Edits to a 65-residue minibinder against an ArsR-type protein

The target was an HTH ArsR-type domain-containing protein from Candidatus Shapirobacteria, possibly represented here by a single domain.

Target sequence: MIENIIVSKVRIKLLDVFFSNPGELYHVRGLVRKIEEEINAVRRELANLEKAGIVKKEPRGNRLYYWLNLSYLYYPELLVLFAKYSRLGGQIVKNRNRIGRIVYCVFSGKFVKRLARKEDEVDVFVVGDVVMAELAGLIKAEEERRGREINYTTMTEEEFVFRKKRNDPFLESILRGSRVMILGNEEELLR

Starting binder sequence: EDLFDLLRNRFGFSPREIREFLRYVDKRFGPAAFEALRRAVEKLPPSGFFRFRRRIRRFLREERR

The two are predicted to dock like this:
Amino acid sequence: MIENIIVSKVRIKLLDVFFSNPGELYHVRGLVRKIEEEINAVRRELANLEKAGIVKKEPRGNRLYYWLNLSYLYYPELLVLFAKYSRLGGQIVKNRNRIGRIVYCVFSGKFVKRLARKEDEVDVFVVGDVVMAELAGLIKAEEERRGREINYTTMTEEEFVFRKKRNDPFLESILRGSRVMILGNEEELLR
Amino acid sequence: EDLFDLLRNRFGFSPREIREFLRYVDKRFGPAAFEALRRAVEKLPPSGFFRFRRRIRRFLREERR
């Protein structure tokens, strides 16, 4: 449980907000509304995160704004951690037995970072014996939260192995892109 | 495997979504199109499944027939 590593509940909630929306600016009252915590606790944790270098702050007019420091030394590691913890990634991990036997669950780097993608690029790729209704339900809920379409696809493990051996162009386009492993071993995926 | 089962089991569409899409196909192209569509969908490669799902999902969002 992430709570056994990061003991502050307020800190976990703030990090979840920042890493779920890299590049977005927040003022203190906006964060209080989003995470539903007491304002002085939020201010203390924001100060701790800024002191640690994880977020930056800047006064703009009569408000103090905070944003994720993309140059933070451990930014890539925390991005992966919160991709597995929050929202769609966390829901897939939590519900993996209902979704089926998952060998790999892969998010594209653009999907995790909220970056624009081409219309035909895959956001979420799952290898395994998937109950499509269960996966589709989680995807639909996340699409509603994000307000944008999520491009996803699946393969059985047998299909994946077959297509990888043949250098299938569709599969290669998925494997060539940057990625975050939600479930499964990246070295095995790429071998 | 019939067209309804293909759309449900391989593509993850709900029965309501499938009925809505098939009504459109019937209205636009007539019932003879169902067998042709079933055979075409059955033979799709993985990239084809991905593109086809996207097209159906967009149709259903627009809710226009």

The site comprised a target strand (Tyr152 to Met155), neighbouring acidic residues (Glu119, Asp120, Glu143 and Glu149), and a patch containing Arg163 and Phe170. The starting binder engaged it through helix 4, using Pro46, Ser47, Phe50, Arg53, Arg54, Arg57 and Arg58. Residues mentioned below with numbers above 65 belong to the target, and the rest to the binder. All structures and binding effects came from computation, not measurement. Each design was compared with the baseline, the best sequence up to that point.

1. With Ser47Glu and Arg53Phe, the binder was predicted to bind much less avidly. In helix 4, Ser47 had rested against target Phe170, while Arg53 had lain along Tyr152 and hydrogen-bonded to its backbone. Phenylalanine cannot donate that bond, but the variant could not be placed reliably, and this design alone did not separate the edits.

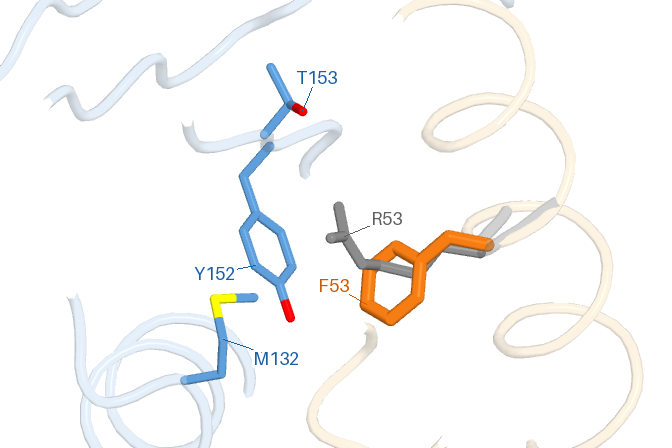
Arg53Phe overlaid on the baseline pose near Met132, Tyr152 and Thr153, with the old side chain gray, the new one orange and target residues blue. The close-ups each come from a single predicted structure, whose polar contacts are dashed; the text counts only contacts that most of the models share.

2. Carrying Arg53Trp, the binder was expected to attach far less firmly. No dependable binding arrangement emerged. This single edit suggested that a rigid, uncharged ring system was a poor substitute for the flexible, charged arginine beside target Tyr152.

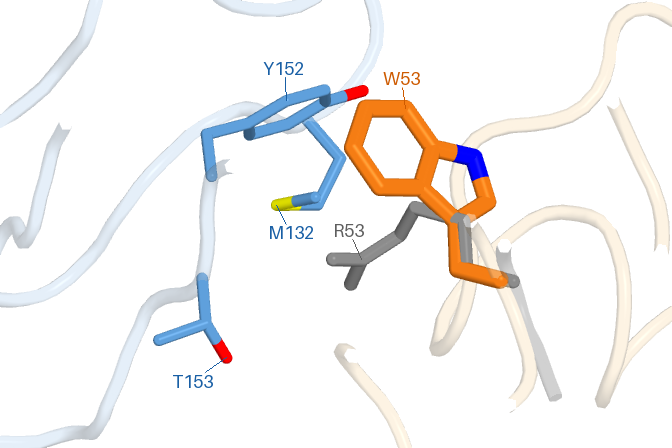
Arg53Trp overlaid on the baseline pose near target Met132, Tyr152 and Thr153.

3. Were Arg54Gly adopted, the target was predicted to be held much more weakly. Arg54 had lain against target Glu119 and Asp120, whereas the variant's position was uncertain. Glycine removed a positive charge beside these acids and tends to destabilize helices, either of which could have contributed.

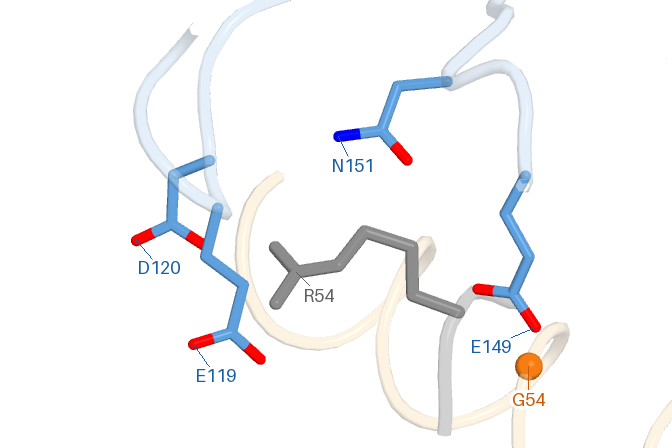
Arg54Gly with target Glu119, Asp120, Glu149 and Asn151.

4. The computed outcome of Ser47Glu with Arg61Gln was a more stable complex. Glu47 kept the contact with target Phe170 and added a salt bridge to Arg163, while position 61 lost a marginal contact with Glu149. Elsewhere, the Pro46 backbone gained a hydrogen bond to Thr153 and Arg51 paired with Asp120, although Pro46 left Phe170 and Arg53 lost its bond to the Tyr152 backbone. Charge pairing at position 47 was a plausible cause, but was not isolated. Both edits entered the baseline, and their success pointed to Arg53Phe as the likely liability in design 1.

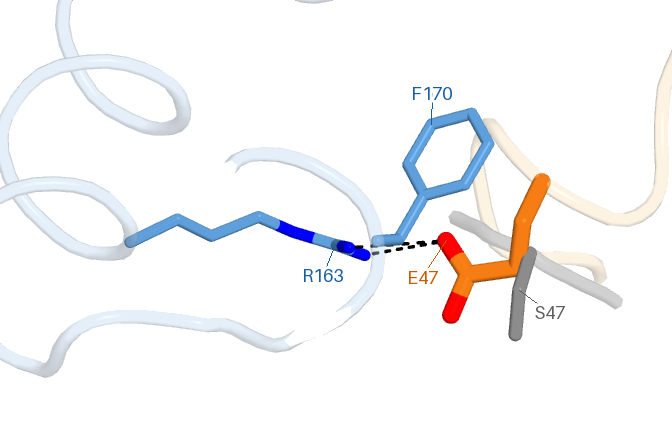
Ser47Glu with target Arg163 and Phe170.

5. The Arg53Tyr variant was predicted to lose much of its affinity. In this baseline, Arg53 formed a salt bridge with target Glu143 as well as touching and hydrogen-bonding to Tyr152. Tyrosine can donate a hydrogen bond but lacks the positive charge, and like the other aromatic replacements here it yielded no reliable pose.

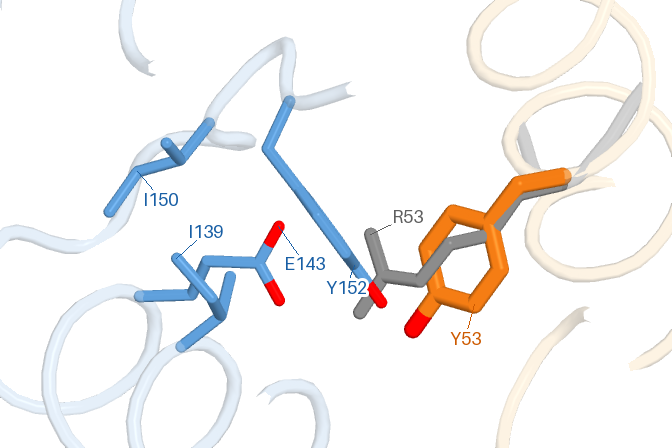
Arg53Tyr overlaid on the baseline pose near target Ile139, Glu143, Ile150 and Tyr152.

6. With Pro46Leu, the modelled binder bound less avidly. Pro46, at the start of helix 4, had nestled against target Met155 and Arg163 with its backbone bonded to Thr153. The variant's placement was unresolved. Leucine may have been too bulky for this close approach, or less suited than proline to starting the helix.

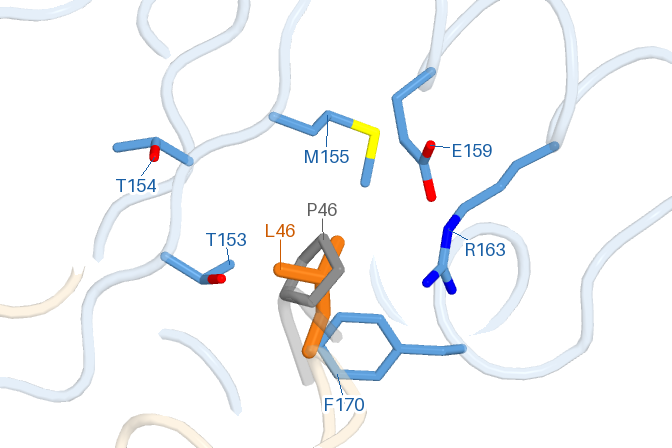
Pro46Leu with target Thr153, Met155, Glu159, Arg163 and Phe170.

7. Carrying Pro46Ala, Phe50Leu and Arg54Phe, the binder was expected to attach much less firmly. Besides altering the proline, these edits replaced a ring lying against target Asp120, Val122 and Asn151, and an arginine that formed salt bridges with Glu119 and Asp120 and a hydrogen bond with Asn151. No trustworthy pose remained. The loss was consistent with the earlier results at positions 46 and 54, but could not be assigned to one edit.

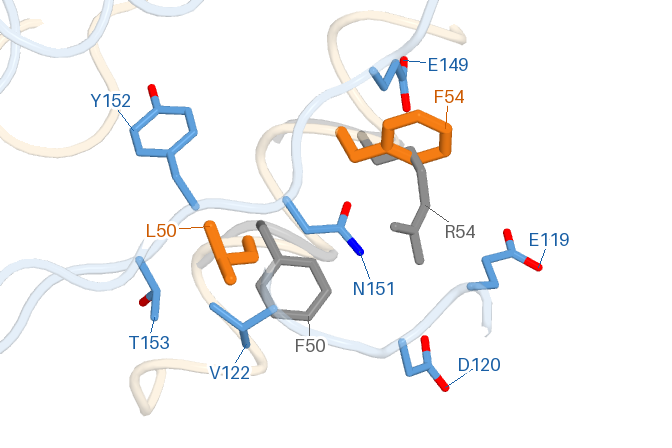
Phe50Leu and Arg54Phe overlaid on the baseline pose near target Glu119, Asp120, Val122 and Asn151.

8. Were Pro46Tyr adopted, the computed hold on the target would be weaker. The proline's contacts with target Thr153, Met155 and Arg163 gave way to an uncertain arrangement. As with leucine, a larger side chain and a less constrained backbone were possible causes.

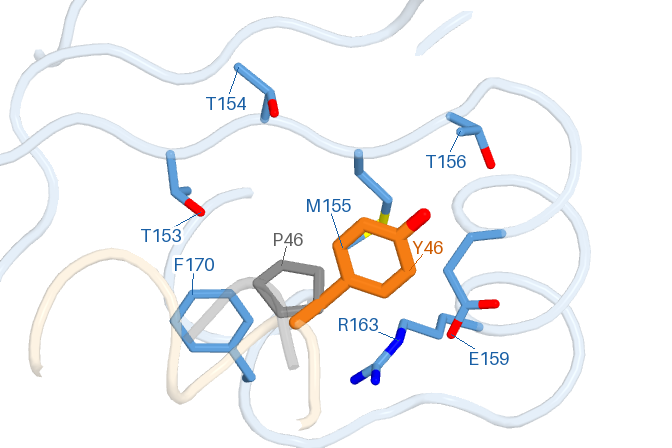
Pro46Tyr with target Thr153, Met155, Glu159, Arg163 and Phe170.

9. The predicted outcome of Glu47Arg with Arg57Gly was a greatly destabilized complex. The edits removed the salt bridges from Glu47 to target Arg163 and from Arg57 to Glu143, and the variant could not be positioned with confidence. Repulsion between Arg47 and Arg163, or a glycine within helix 4, might have added to the cost, but the edits were not tested apart.

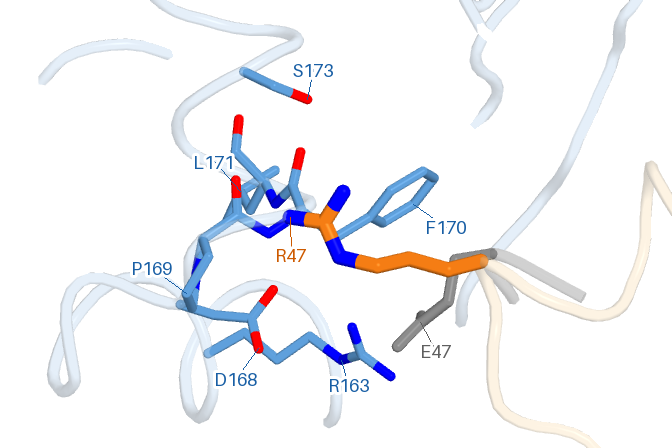
Glu47Arg overlaid on the baseline pose near target Arg163, Asp168 and Phe170.

10. The variant with Asn9Ile, Gly12Trp and Pro45Asp was expected to lose affinity heavily. Asn9 in helix 1 had only grazed target Met132, Gly12 in a loop had skirted Met132, Ala133 and Ala136, and Pro45 in another loop had brushed Arg163. Such faint contacts did not explain the loss of a well-defined pose. Tryptophan might have crowded the target or distorted the glycine's loop, though this remained conjecture.

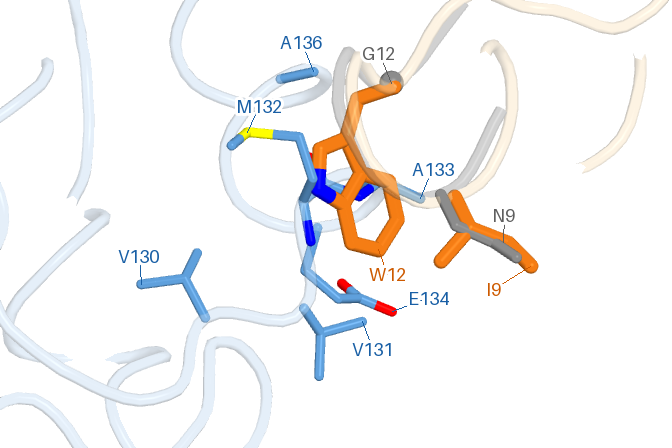
Gly12Trp and Asn9Ile overlaid on the baseline pose near target Met132, Ala133 and Ala136.

11. With Ala40Glu, the binder was predicted to bind more avidly. This helix 3 position made no lasting target contact before or after. Phe50 shifted from target Asp120 and Val122 toward Glu149 and Ile150, Arg53 regained its bond to the Tyr152 backbone, and Pro46 left Arg163. The benefit appeared indirect, and these changes did not establish its cause. The edit was carried forward.

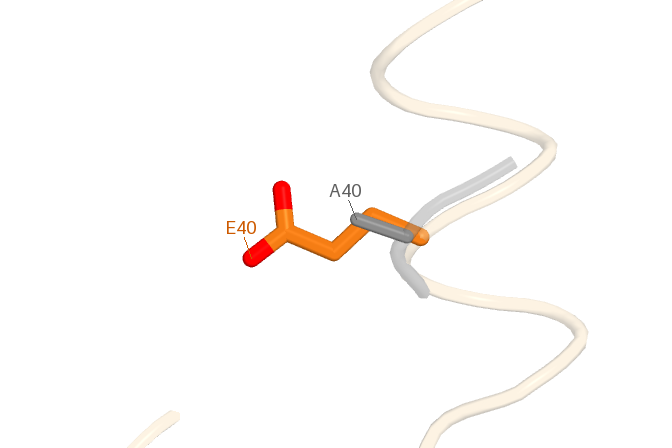
Ala40Glu, with no target residue close enough to be drawn.

12. Carrying Arg65Gln, the binder was expected to attach with about equal firmness. Neither side chain at the binder's C-terminus engaged the target consistently, so this charge seemed to matter little. The baseline kept Arg65.

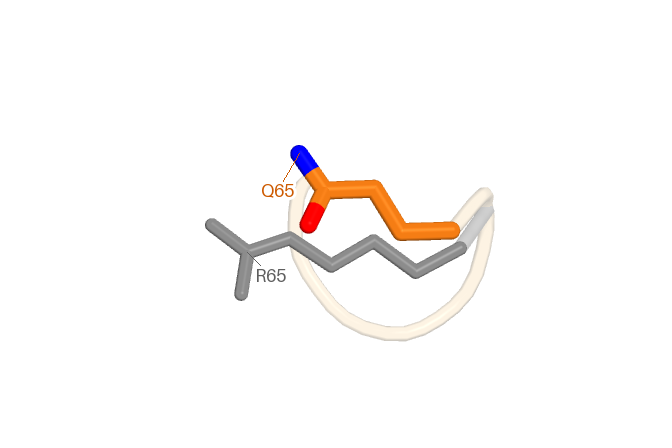
Arg65Gln, with no target residue within drawing range.

13. Were Pro45Ser adopted, the target was predicted to be held more tightly. Serine, like proline, only brushed target Arg163. However, Pro46 returned to Arg163 and Phe49 gained contacts with Met132 and Tyr152, while Phe50 left Glu149 and Ile150 and Arg53 again lost its bond to the Tyr152 backbone. Serine often caps the start of a helix, and may have helped helix 4 settle. It joined the baseline.

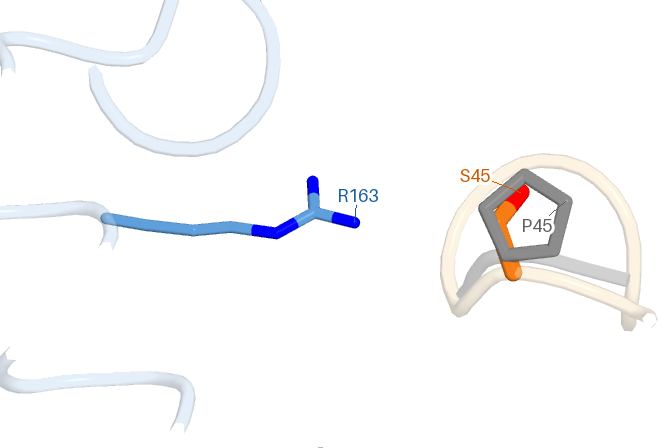
Pro45Ser with target Arg163.

14. The computed outcome of Phe49Arg, Phe50Tyr and Arg51Ala was a complex of essentially unchanged stability. Arg49 traded the ring's contacts with target Met132, Tyr152 and Thr153 for a hydrogen bond to the Thr154 backbone and a salt bridge with Glu159. Tyr50 kept most of the phenylalanine's contacts and added hydrogen bonds to Asn151 and the backbone of Asp120 and Glu121. Against this, the salt bridges from position 51 to Asp120 and from Glu47 to Arg163 disappeared, as did the Pro46 bond to Thr153. Gains and losses apparently cancelled, and the baseline was retained.

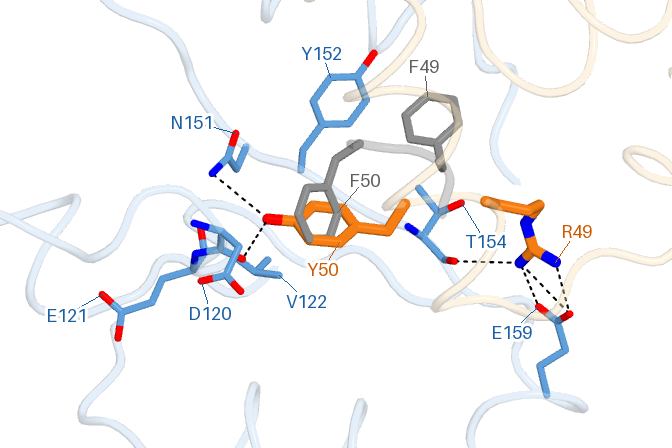
Phe50Tyr and Phe49Arg with target Asp120, Glu121, Asn151, Thr154 and Glu159.

15. The variant with Glu17Thr, Phe49Arg and Phe50Ile was predicted to gain affinity. Position 17 in helix 2 gave up a salt bridge with target Lys140, and Arg49 again bonded to the Thr154 backbone. Ile50 sat against Asn151, Tyr152 and Thr153, no longer reaching Asp120, Val122 or Phe170. Arg53 exchanged its Glu143 salt bridge for the Tyr152 backbone bond, and Arg51 lay against Asp120, although Glu47 came near the like-charged Asp168. A closer fit along the target strand may have outweighed the losses, but no edit could be credited alone. All three were kept.

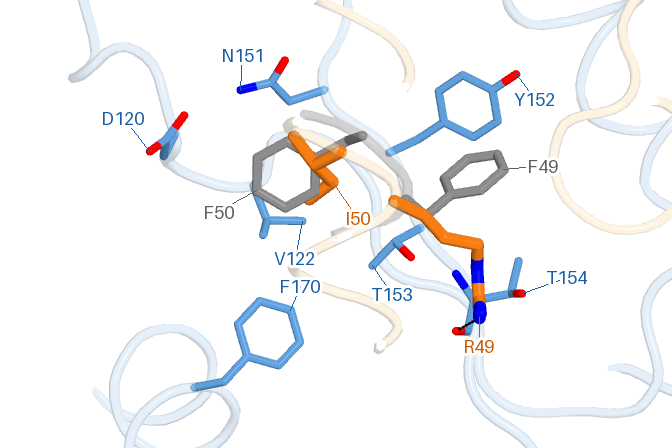
Phe50Ile and Phe49Arg with target Asn151, Tyr152, Thr153, Thr154 and Phe170.

Design 15 was the best overall, with a confidently modelled interface and far stronger predicted binding than the start. It carried Glu17Thr, Ala40Glu, Pro45Ser, Ser47Glu, Phe49Arg, Phe50Ile and Arg61Gln.

Final binder sequence: EDLFDLLRNRFGFSPRTIREFLRYVDKRFGPAAFEALRREVEKLSPEGRIRFRRRIRRFLQEERR

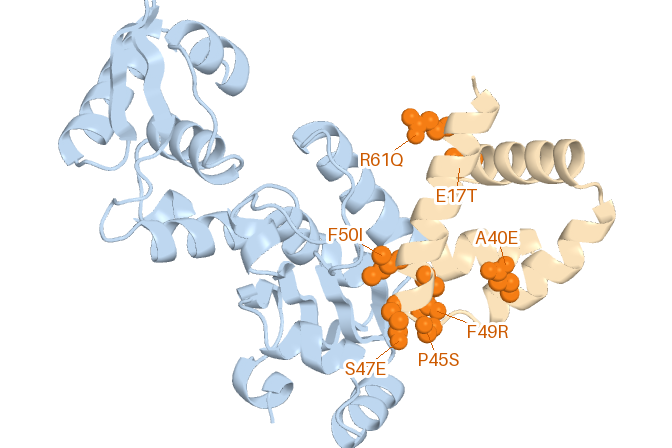
The final complex, with the target pale blue, the binder pale orange and side chains differing from the start as orange spheres.

For this target, the predictions favored a helix laid along the Tyr152 strand, with charges matched to the surrounding residues. The clearest preferences were for proline at binder position 46, against target Thr153 and Met155, and arginine at 53 and 54, facing Tyr152 and the Glu119/Asp120 pair respectively. With support only from combined edits, they also favored glutamate at 47 opposite Arg163, arginine at 57 toward Glu143 and Glu149, and arginine at 49 with isoleucine at 50 along the strand. Ser45 and Glu40 each helped, apparently indirectly. The changes to avoid were aromatic residues at 53, bulky residues at 46 and removal of the arginine at 54, and probably also a positive charge at 47 or glycine at 57.